Designing a minibinder against a DUF3606 domain protein

The binder covers a surface made of helix ends, a short loop and the C-terminal tail of its target, a DUF3606 domain-containing protein from Comamonadaceae. All structures and binding outcomes here come from computer prediction, with no laboratory measurement.

Target: MAFVFESIPAQRNVIELENPREVSWWIKRFGCSEEQLRNAVAEVGTCAAKVEQLLDGSDIIVTV

Starting binder, 81 residues: SYLEKLMRYERFYRQFAILARKASSREQRRRIIVQSKKVIDVSERLIRRIENDSLSPENLRIIRRARMLIMMNRMLIRRLQ

Computed backbone of the complex, before any changes:
């Protein structure tokens, strides 16, 4: 199977899950799996900054 | 930066270690385990991001620290289970 070639997203602030080459680019950039990316978009939407913040642990809390 | 992310995750671990010493119930321990697993996940992701970027000597030191942090969190989880 050939590599899925990455494409630079047309808009670097929006994640378009329907474009597999852009998805490949985001996966590499974020160091996540496709499942993780899709779950993050489902939770916080398509804004790349919000997805990155979630993946970077914005939901980690110090609680009693 | 990668270093800033790592330092933030190290602070979370230190806080969870303190909370673990005070935990007296199964529910308190379970909550700490959930958060410590998140620190493992973000640390593993940080390593992958660095590996996809470049392996400068500074970045290799960050990876080494992130691997140690993952091990420390795994040990904390085992003690709480």
């Amino acid at each position: 199977m050939a590599f899925v070639f990455e494409s630079i997203p047309a808009q670097r602030n929006v994640i378009e899950l329907e474009n597999p080459r852009e998805v490949s680019w985001w996966i590499k950039r974020f160091g996540c799996s496709e499942e993780q990316l899709r779950n993050a978009v489902a939770e916080v939407g398509t804004c790349a900054a919000k997805v990155e913040q979630l993946l970077d642990g914005s939901d980690i809390i110090v609680t009693v | 930066s990668y270093l800033e992310k790592l330092m933030r995750y190290e602070r979370f671990y230190r806080q969870f270690a303190i909370l673990a010493r005070k935990a007296s119930s199964r529910e308190q321990r379970r909550r700490i385990i959930v958060q410590s697993k998140k620190v493992i996940d973000v640390s593993e992701r940080l390593i992958r991001r660095i590996e996809n970027d470049s392996l400068s000597p500074e970045n290799l030191r960050i990876i080494r620290r992130a691997r140690m942090l993952i091990m420390m969190n795994r040990m904390l989880i085992r003690r709480l289970q």

The binder's first helix, including Phe12 and Phe16, meets the target from Asp56 through the greasy tail that ends at Val64. Its second helix runs from that tail to the target loop around Gly31. Mutations are always in the binder, and each variant is compared with the parent, the best design so far.

What happens if glutamine 15 goes to isoleucine and arginine 45 to valine? Gln15 rests on target Val62, while Arg45 lies against target Phe30, Gly31 and Leu55 and hydrogen-bonds to the Leu55 backbone.

Result: The pair is predicted to stabilize the complex, and this variant becomes the parent. Ile15 keeps the Val62 contact, and Val45 settles on target Cys32. Both probably suit their nonpolar neighbors, though their contributions cannot be separated.

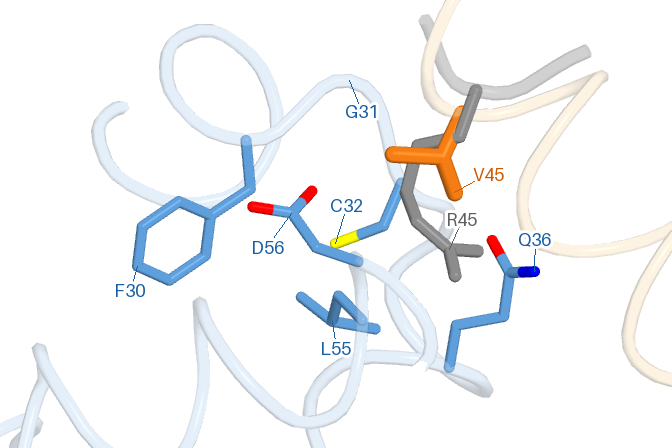
Arginine 45 to valine near target Phe30, Cys32 and Leu55, with the old side chain gray, the new one orange and target residues blue. Each close-up shows one of several predicted models, with close polar atoms joined by dashes; the text goes by what most predictions agree on, which may be fewer bonds.

How do tyrosine 9 to leucine and glutamine 35 to aspartate fare? Tyr9 touches target Asp56 and bonds to its backbone. Gln35 hydrogen-bonds to the backbone of target Ile61 and contacts Ile61 and Val64.

Result: They are expected to hurt badly, leaving no reliable binding arrangement. Aspartate may be too short for the backbone bond, and it brings negative charge near target Asp59.

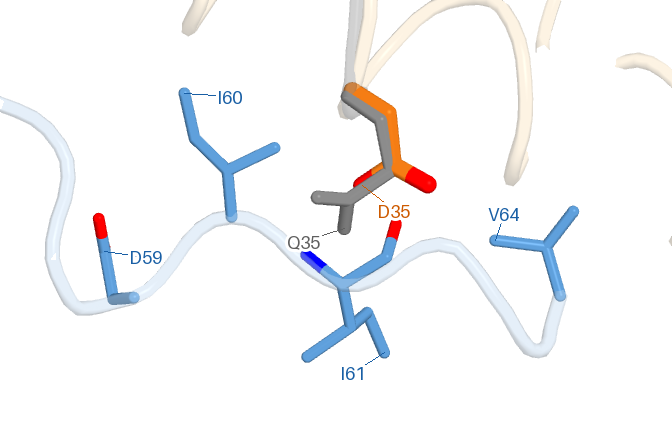
Glutamine 35 to aspartate, overlaid on the parent's pose near target Asp59 and Ile61.

What about phenylalanine 16 to tyrosine with glutamine 35 to methionine? Phe16 lies across target Ile60, Ile61 and Val62, and Gln35 bonds to the same stretch.

Result: Strong destabilization is predicted, and the binder's placement becomes uncertain. Methionine cannot donate glutamine's hydrogen bond, and tyrosine adds a hydroxyl to a greasy contact. Either could be responsible.

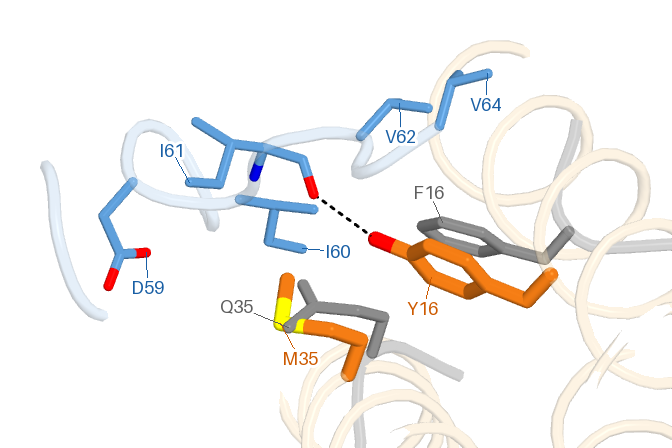
Glutamine 35 to methionine and phenylalanine 16 to tyrosine beside target Ile60, Ile61 and Val62.

What follows from valine 45 to leucine, arginine 48 to asparagine and asparagine 52 to lysine? The original residues meet target Cys32, Gly31 and the Lys28 backbone, respectively.

Result: The trio is expected to hurt greatly. Leu45 reaches both Cys32 and Leu55 of the target, but Asn48 and Lys52 only graze the loop. Their looser hold may outweigh the added contact.

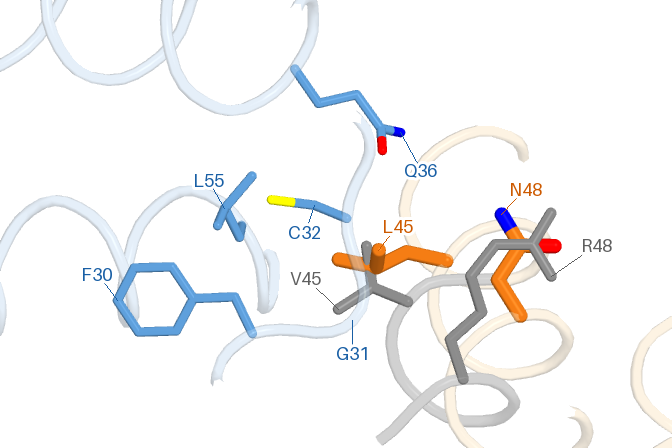
Valine 45 to leucine and arginine 48 to asparagine near target Gly31, Cys32 and Leu55.

What is the effect of leucine 19 to tyrosine, arginine 31 to histidine and glutamate 44 to alanine? Leu19 brushes target Val62 and Val64, Arg31 leans on Val64, and Glu44 skims target Gly31.

Result: This set is predicted to destabilize the complex. Tyr19 touches target Thr63 and Val64, and His31 touches Ile61 and Val64 while bonding to the Thr63 backbone. Ala44 has no lasting contact. Binder Ile15 and Gln35 lose Val62 and Val64, respectively, so the rings may displace existing packing.

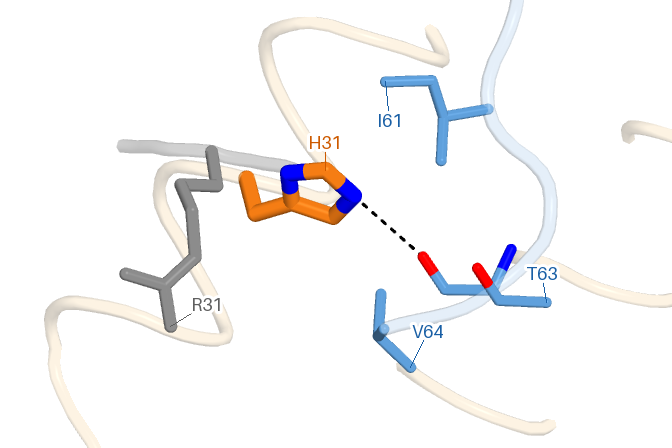
Arginine 31 to histidine with target Ile61, Thr63 and Val64.

How does the binder respond to arginine 8 to histidine, isoleucine 32 to aspartate and lysine 38 to tryptophan? Arg8 bonds to the backbone of target Asp56 and Gly57, and Ile32 grazes Val64. Lys38 touches target Ile60 and holds Asp59 by a salt bridge and a backbone bond.

Result: A large destabilization is predicted, with no dependable docking position. Trading two positive charges for a negative one probably suits this acidic stretch of the target poorly.

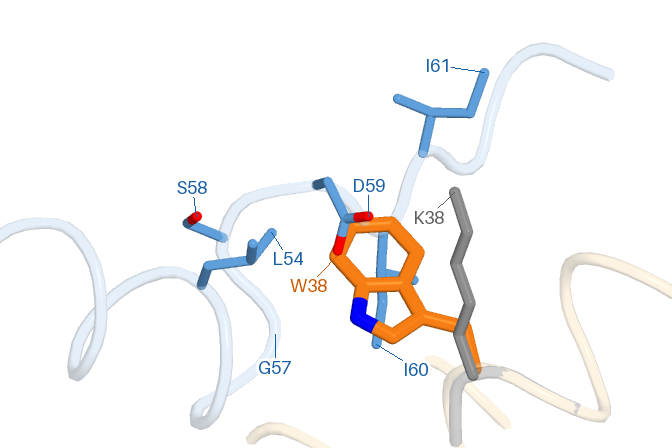
Lysine 38 to tryptophan, superimposed on the parent's pose near target Asp59 and Ile60.

Next, what about arginine 31 to leucine, valine 45 to threonine and arginine 49 to leucine? Arg31 contacts target Val64, and Val45 contacts Cys32. Arg49 rests on target Phe30 and forms salt bridges with Glu52 and Asp56.

Result: These are expected to hurt severely. The model cannot place the binder with confidence, so no new contacts explain which mutation matters.

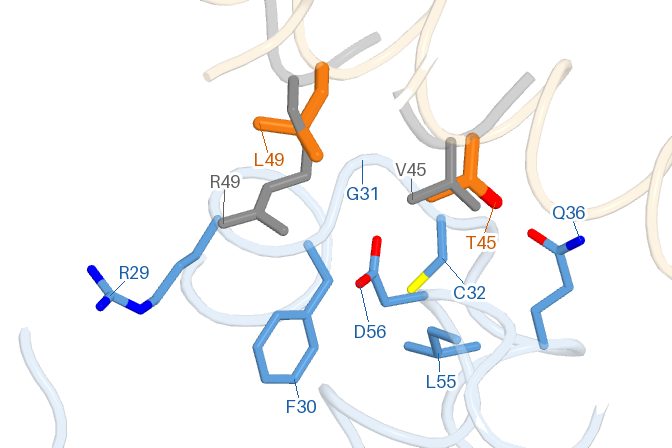
Arginine 49 to leucine and valine 45 to threonine near target Phe30, Cys32 and Asp56.

What do glutamine 35 to tryptophan, lysine 38 to tyrosine and valine 42 to serine do? Gln35 and Lys38 make polar links to the target's tail, and Val42 sits against target Asp56 and Ile60.

Result: The complex is predicted to be much less stable, with no clear arrangement. Two rings may crowd the tail, while serine offers Ile60 less nonpolar surface.

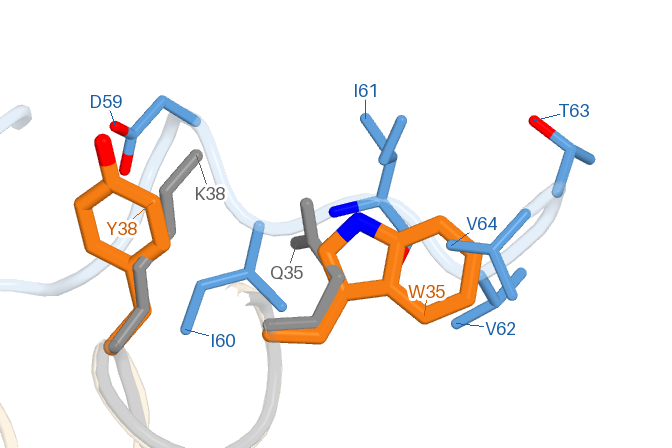
Lysine 38 to tyrosine and glutamine 35 to tryptophan, laid over the parent's pose along target Asp59 to Val64.

How do isoleucine 15 to methionine, valine 39 to alanine and valine 42 to isoleucine compare? Ile15 contacts target Val62, Val39 brushes Ile60, and Val42 meets Asp56 and Ile60.

Result: They are expected to hurt a great deal, and no convincing complex emerges. All three stay nonpolar, which suggests that shape matters here as well as greasiness.

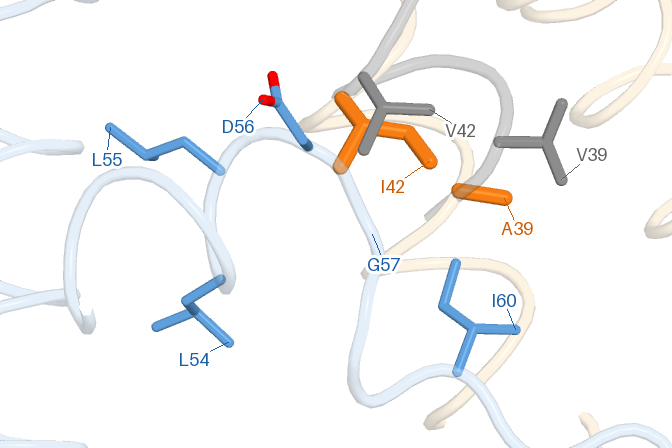
Valine 42 to isoleucine and valine 39 to alanine near target Asp56 and Ile60.

What comes of phenylalanine 12 to leucine and glutamine 35 to asparagine? Phe12 spans target Ile60 and Val62, and Gln35 holds Ile61 and Val64.

Result: The prediction is a sharply destabilized complex. Asn35 keeps the Ile61 backbone bond and touches Ile60, but misses Val64. Leu12 reaches only Ile60, and binder Phe16 loses Ile61. The smaller side chains seem to cover too little of the tail, despite new hydrogen bonds from binder Arg48.

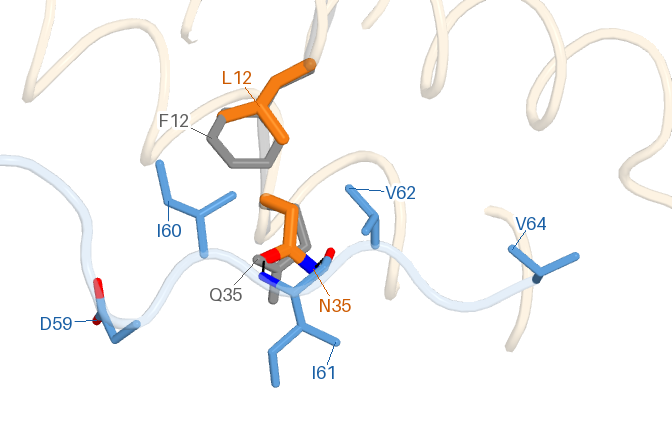
Glutamine 35 to asparagine and phenylalanine 12 to leucine beside target Ile60, Ile61, Val62 and Val64.

What changes with arginine 8 to glutamine and isoleucine 32 to methionine? Arg8 bonds to the target backbone at Asp56 and Gly57, while Ile32 only skims Val64.

Result: The pair is expected to hurt. Met32 now rests on target Val64, but Gln8 finds no steady partner, and binder Lys38 and Asn52 lose their backbone bonds. Glutamine probably lacks the reach of arginine.

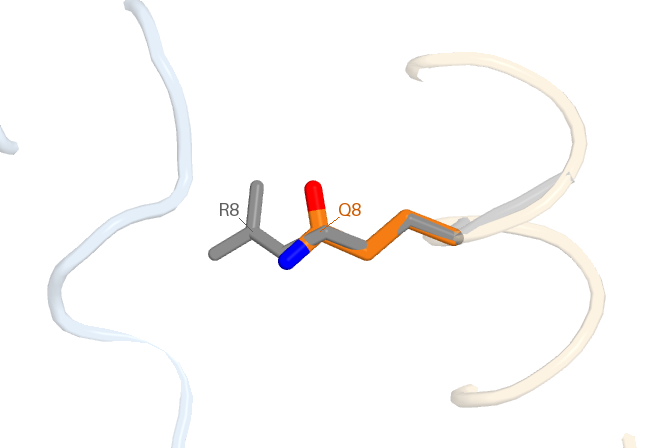
Arginine 8 to glutamine, with the parent laid onto the variant's pose and no target residue near enough to draw.

How do isoleucine 32 to alanine and valine 45 to glycine turn out? Ile32 lightly touches target Val64, and Val45 sits on target Cys32.

Result: Together they are predicted to destabilize the complex substantially. Ala32 loses touch, Gly45 only brushes target Phe30 and Gly31, and binder Arg31 and Gln35 release Val64. Packing is lost at both ends, and glycine may also loosen the helix.

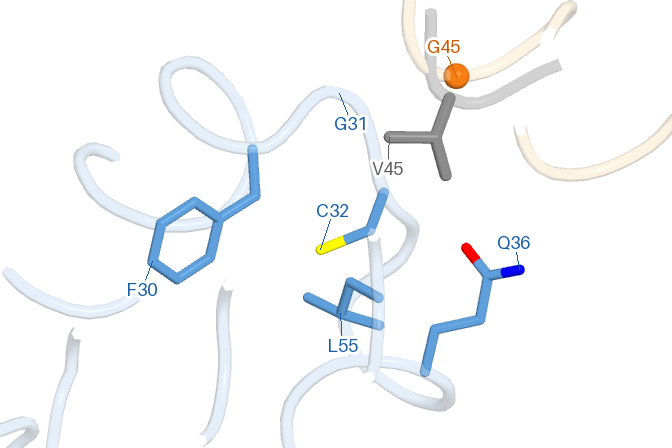
Valine 45 to glycine near target Phe30, Gly31 and Cys32.

What if phenylalanine 12 goes to glycine, phenylalanine 16 to arginine and arginine 49 to histidine? The two rings cover target Ile60 through Val62, and Arg49 meets target Phe30, Glu52 and Asp56.

Result: This is expected to hurt heavily, and the binder finds no settled position. Removing both rings likely strips the tail of its main nonpolar partners.

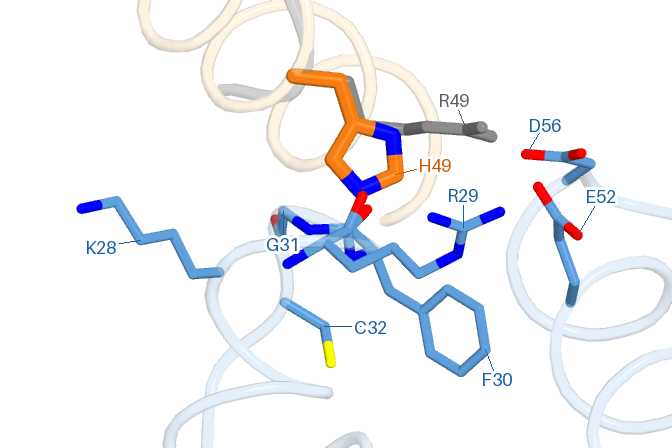
Arginine 49 to histidine, overlaid on the parent's pose near target Phe30, Glu52 and Asp56.

What is the outcome of lysine 5 to arginine, phenylalanine 16 to lysine and glutamine 35 to leucine? Lys5 forms a salt bridge with target Asp56, while Phe16 and Gln35 both contact target Ile61.

Result: A major loss of stability is predicted, with no trustworthy model of the complex. Arginine keeps the charge, so likelier causes are a lysine facing greasy residues and a leucine unable to bond to the backbone.

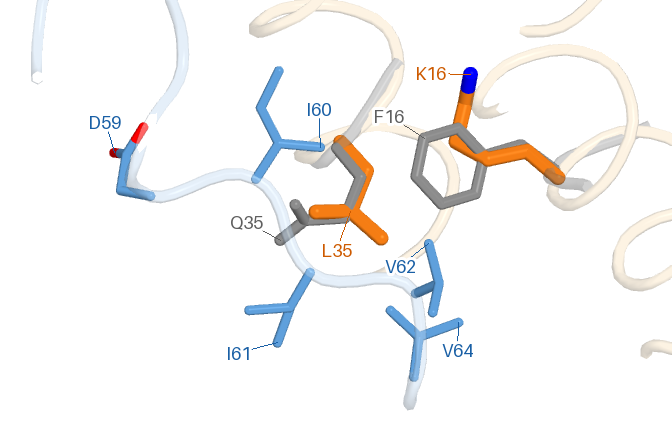
Glutamine 35 to leucine and phenylalanine 16 to lysine, placed on the parent's pose near target Ile60, Ile61 and Val62.

What happens with tyrosine 9 to phenylalanine, aspartate 41 to leucine and arginine 49 to isoleucine? Tyr9 bonds to the backbone of target Asp56, and Asp41 grazes Gln36. Arg49 touches target Phe30 and pairs with Glu52 and Asp56.

Result: The combination is expected to help, and it becomes the new parent. Leu41 nestles against target Gln36, Leu54 and Leu55, Ile49 meets Gly31, and Phe9 only skims Asp56 and Gly57. Binder Lys38 gains target Leu54, and Val42 gains Leu55 and Gly57. Covering these leucines plausibly outweighs the lost polar links, including the Lys5 salt bridge, though no mutation is tested alone.

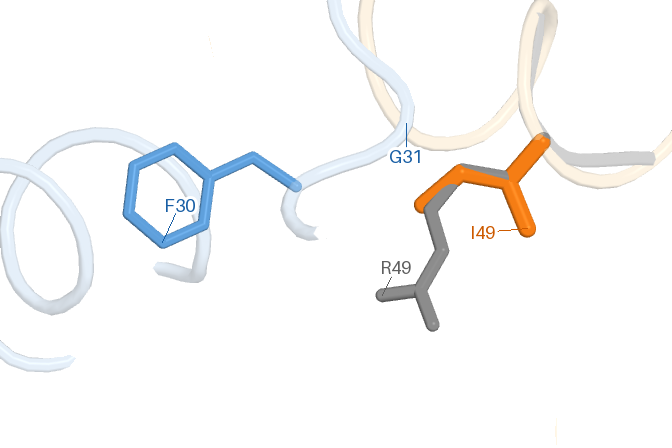
Arginine 49 to isoleucine near target Phe30 and Gly31, with the earlier binder laid onto the variant's pose.

How do leucine 19 to glutamine, arginine 31 to glutamine and lysine 38 to glutamate fare? Leu19 brushes target Val62 and Val64, and Arg31 rests on Val64. Lys38 touches target Leu54 and Ile60 and pairs with Asp59.

Result: They are predicted to destabilize the complex greatly, leaving its geometry unresolved. Glutamate may turn the attraction to Asp59 into repulsion.

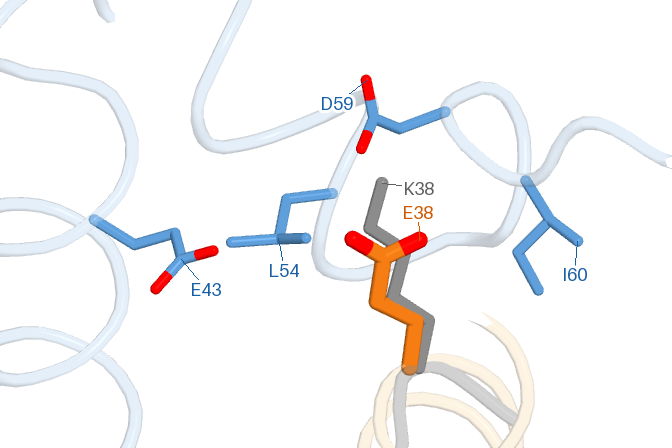
Lysine 38 to glutamate, superimposed on the parent's pose near target Leu54, Asp59 and Ile60.

What about glutamine 35 to glutamate with leucine 41 to serine? Gln35 bonds to the backbone of target Ile61, and Leu41 covers target Gln36, Leu54 and Leu55.

Result: These are expected to hurt badly, and no reliable fit appears. Glutamate has no amide hydrogen to donate, and serine is probably too small and polar to cover the leucines.

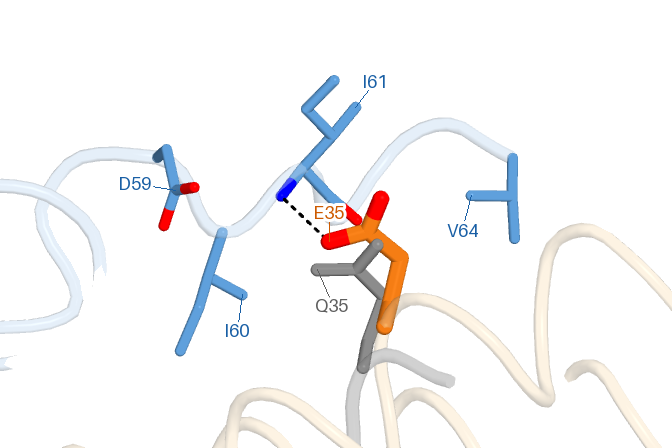
Glutamine 35 to glutamate beside target Asp59, Ile61 and Val64.

What do phenylalanine 12 to methionine and arginine 48 to lysine bring? Phe12 lies on target Ile60 and Val62. Arg48 now contacts target Cys32 and Ser33 and bonds to the Cys32 backbone.

Result: A large destabilization is predicted. Both replacements touch the same residues, but Lys48 lacks the hydrogen bond. That loss, or exchanging a rigid ring for a flexible chain, may contribute, though the contacts explain little of so large a drop.

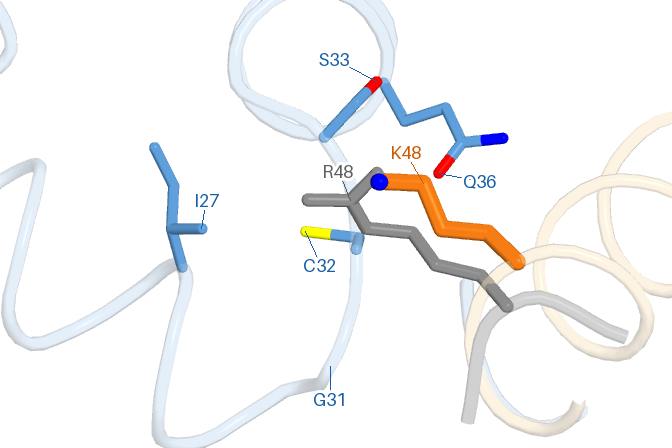
Arginine 48 to lysine near target Cys32 and Ser33.

The best design carries tyrosine 9 to phenylalanine, glutamine 15 to isoleucine, aspartate 41 to leucine, arginine 45 to valine and arginine 49 to isoleucine. Its interface is modelled with confidence, and its complex is predicted to be far more stable than the starting one.

Final binder: SYLEKLMRFERFYRIFAILARKASSREQRRRIIVQSKKVILVSEVLIRIIENDSLSPENLRIIRRARMLIMMNRMLIRRLQ

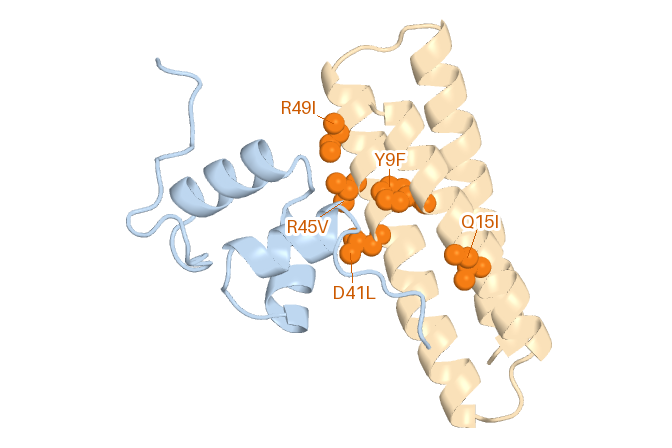
The final complex, with the target pale blue, the binder pale orange and side chains that differ from the start as orange spheres.

The predictions favor nonpolar cover for two target patches. Binder Phe12, Ile15 and Phe16 lie over the tail from Ile60 to Val62, while Leu41 and Val42 cover the region around Leu54 and Leu55. Branched nonpolar residues at binder positions 45 and 49 accompany the gains, although Val45 has no clear target contact in the final model.

They also favor keeping a few long polar side chains on the binder. Arg8 bonds to the target backbone at Gly57, Gln35 at Ile61 and Arg48 at Cys32, while Lys38 pairs with target Asp59 and Arg31 rests on Val64. The changes to avoid are replacing either phenylalanine on the tail, altering Gln35, adding negative charge near target Asp59, and putting glycine or serine at binder positions 41, 42 or 45. Because every variant combines mutations, these preferences remain inferences.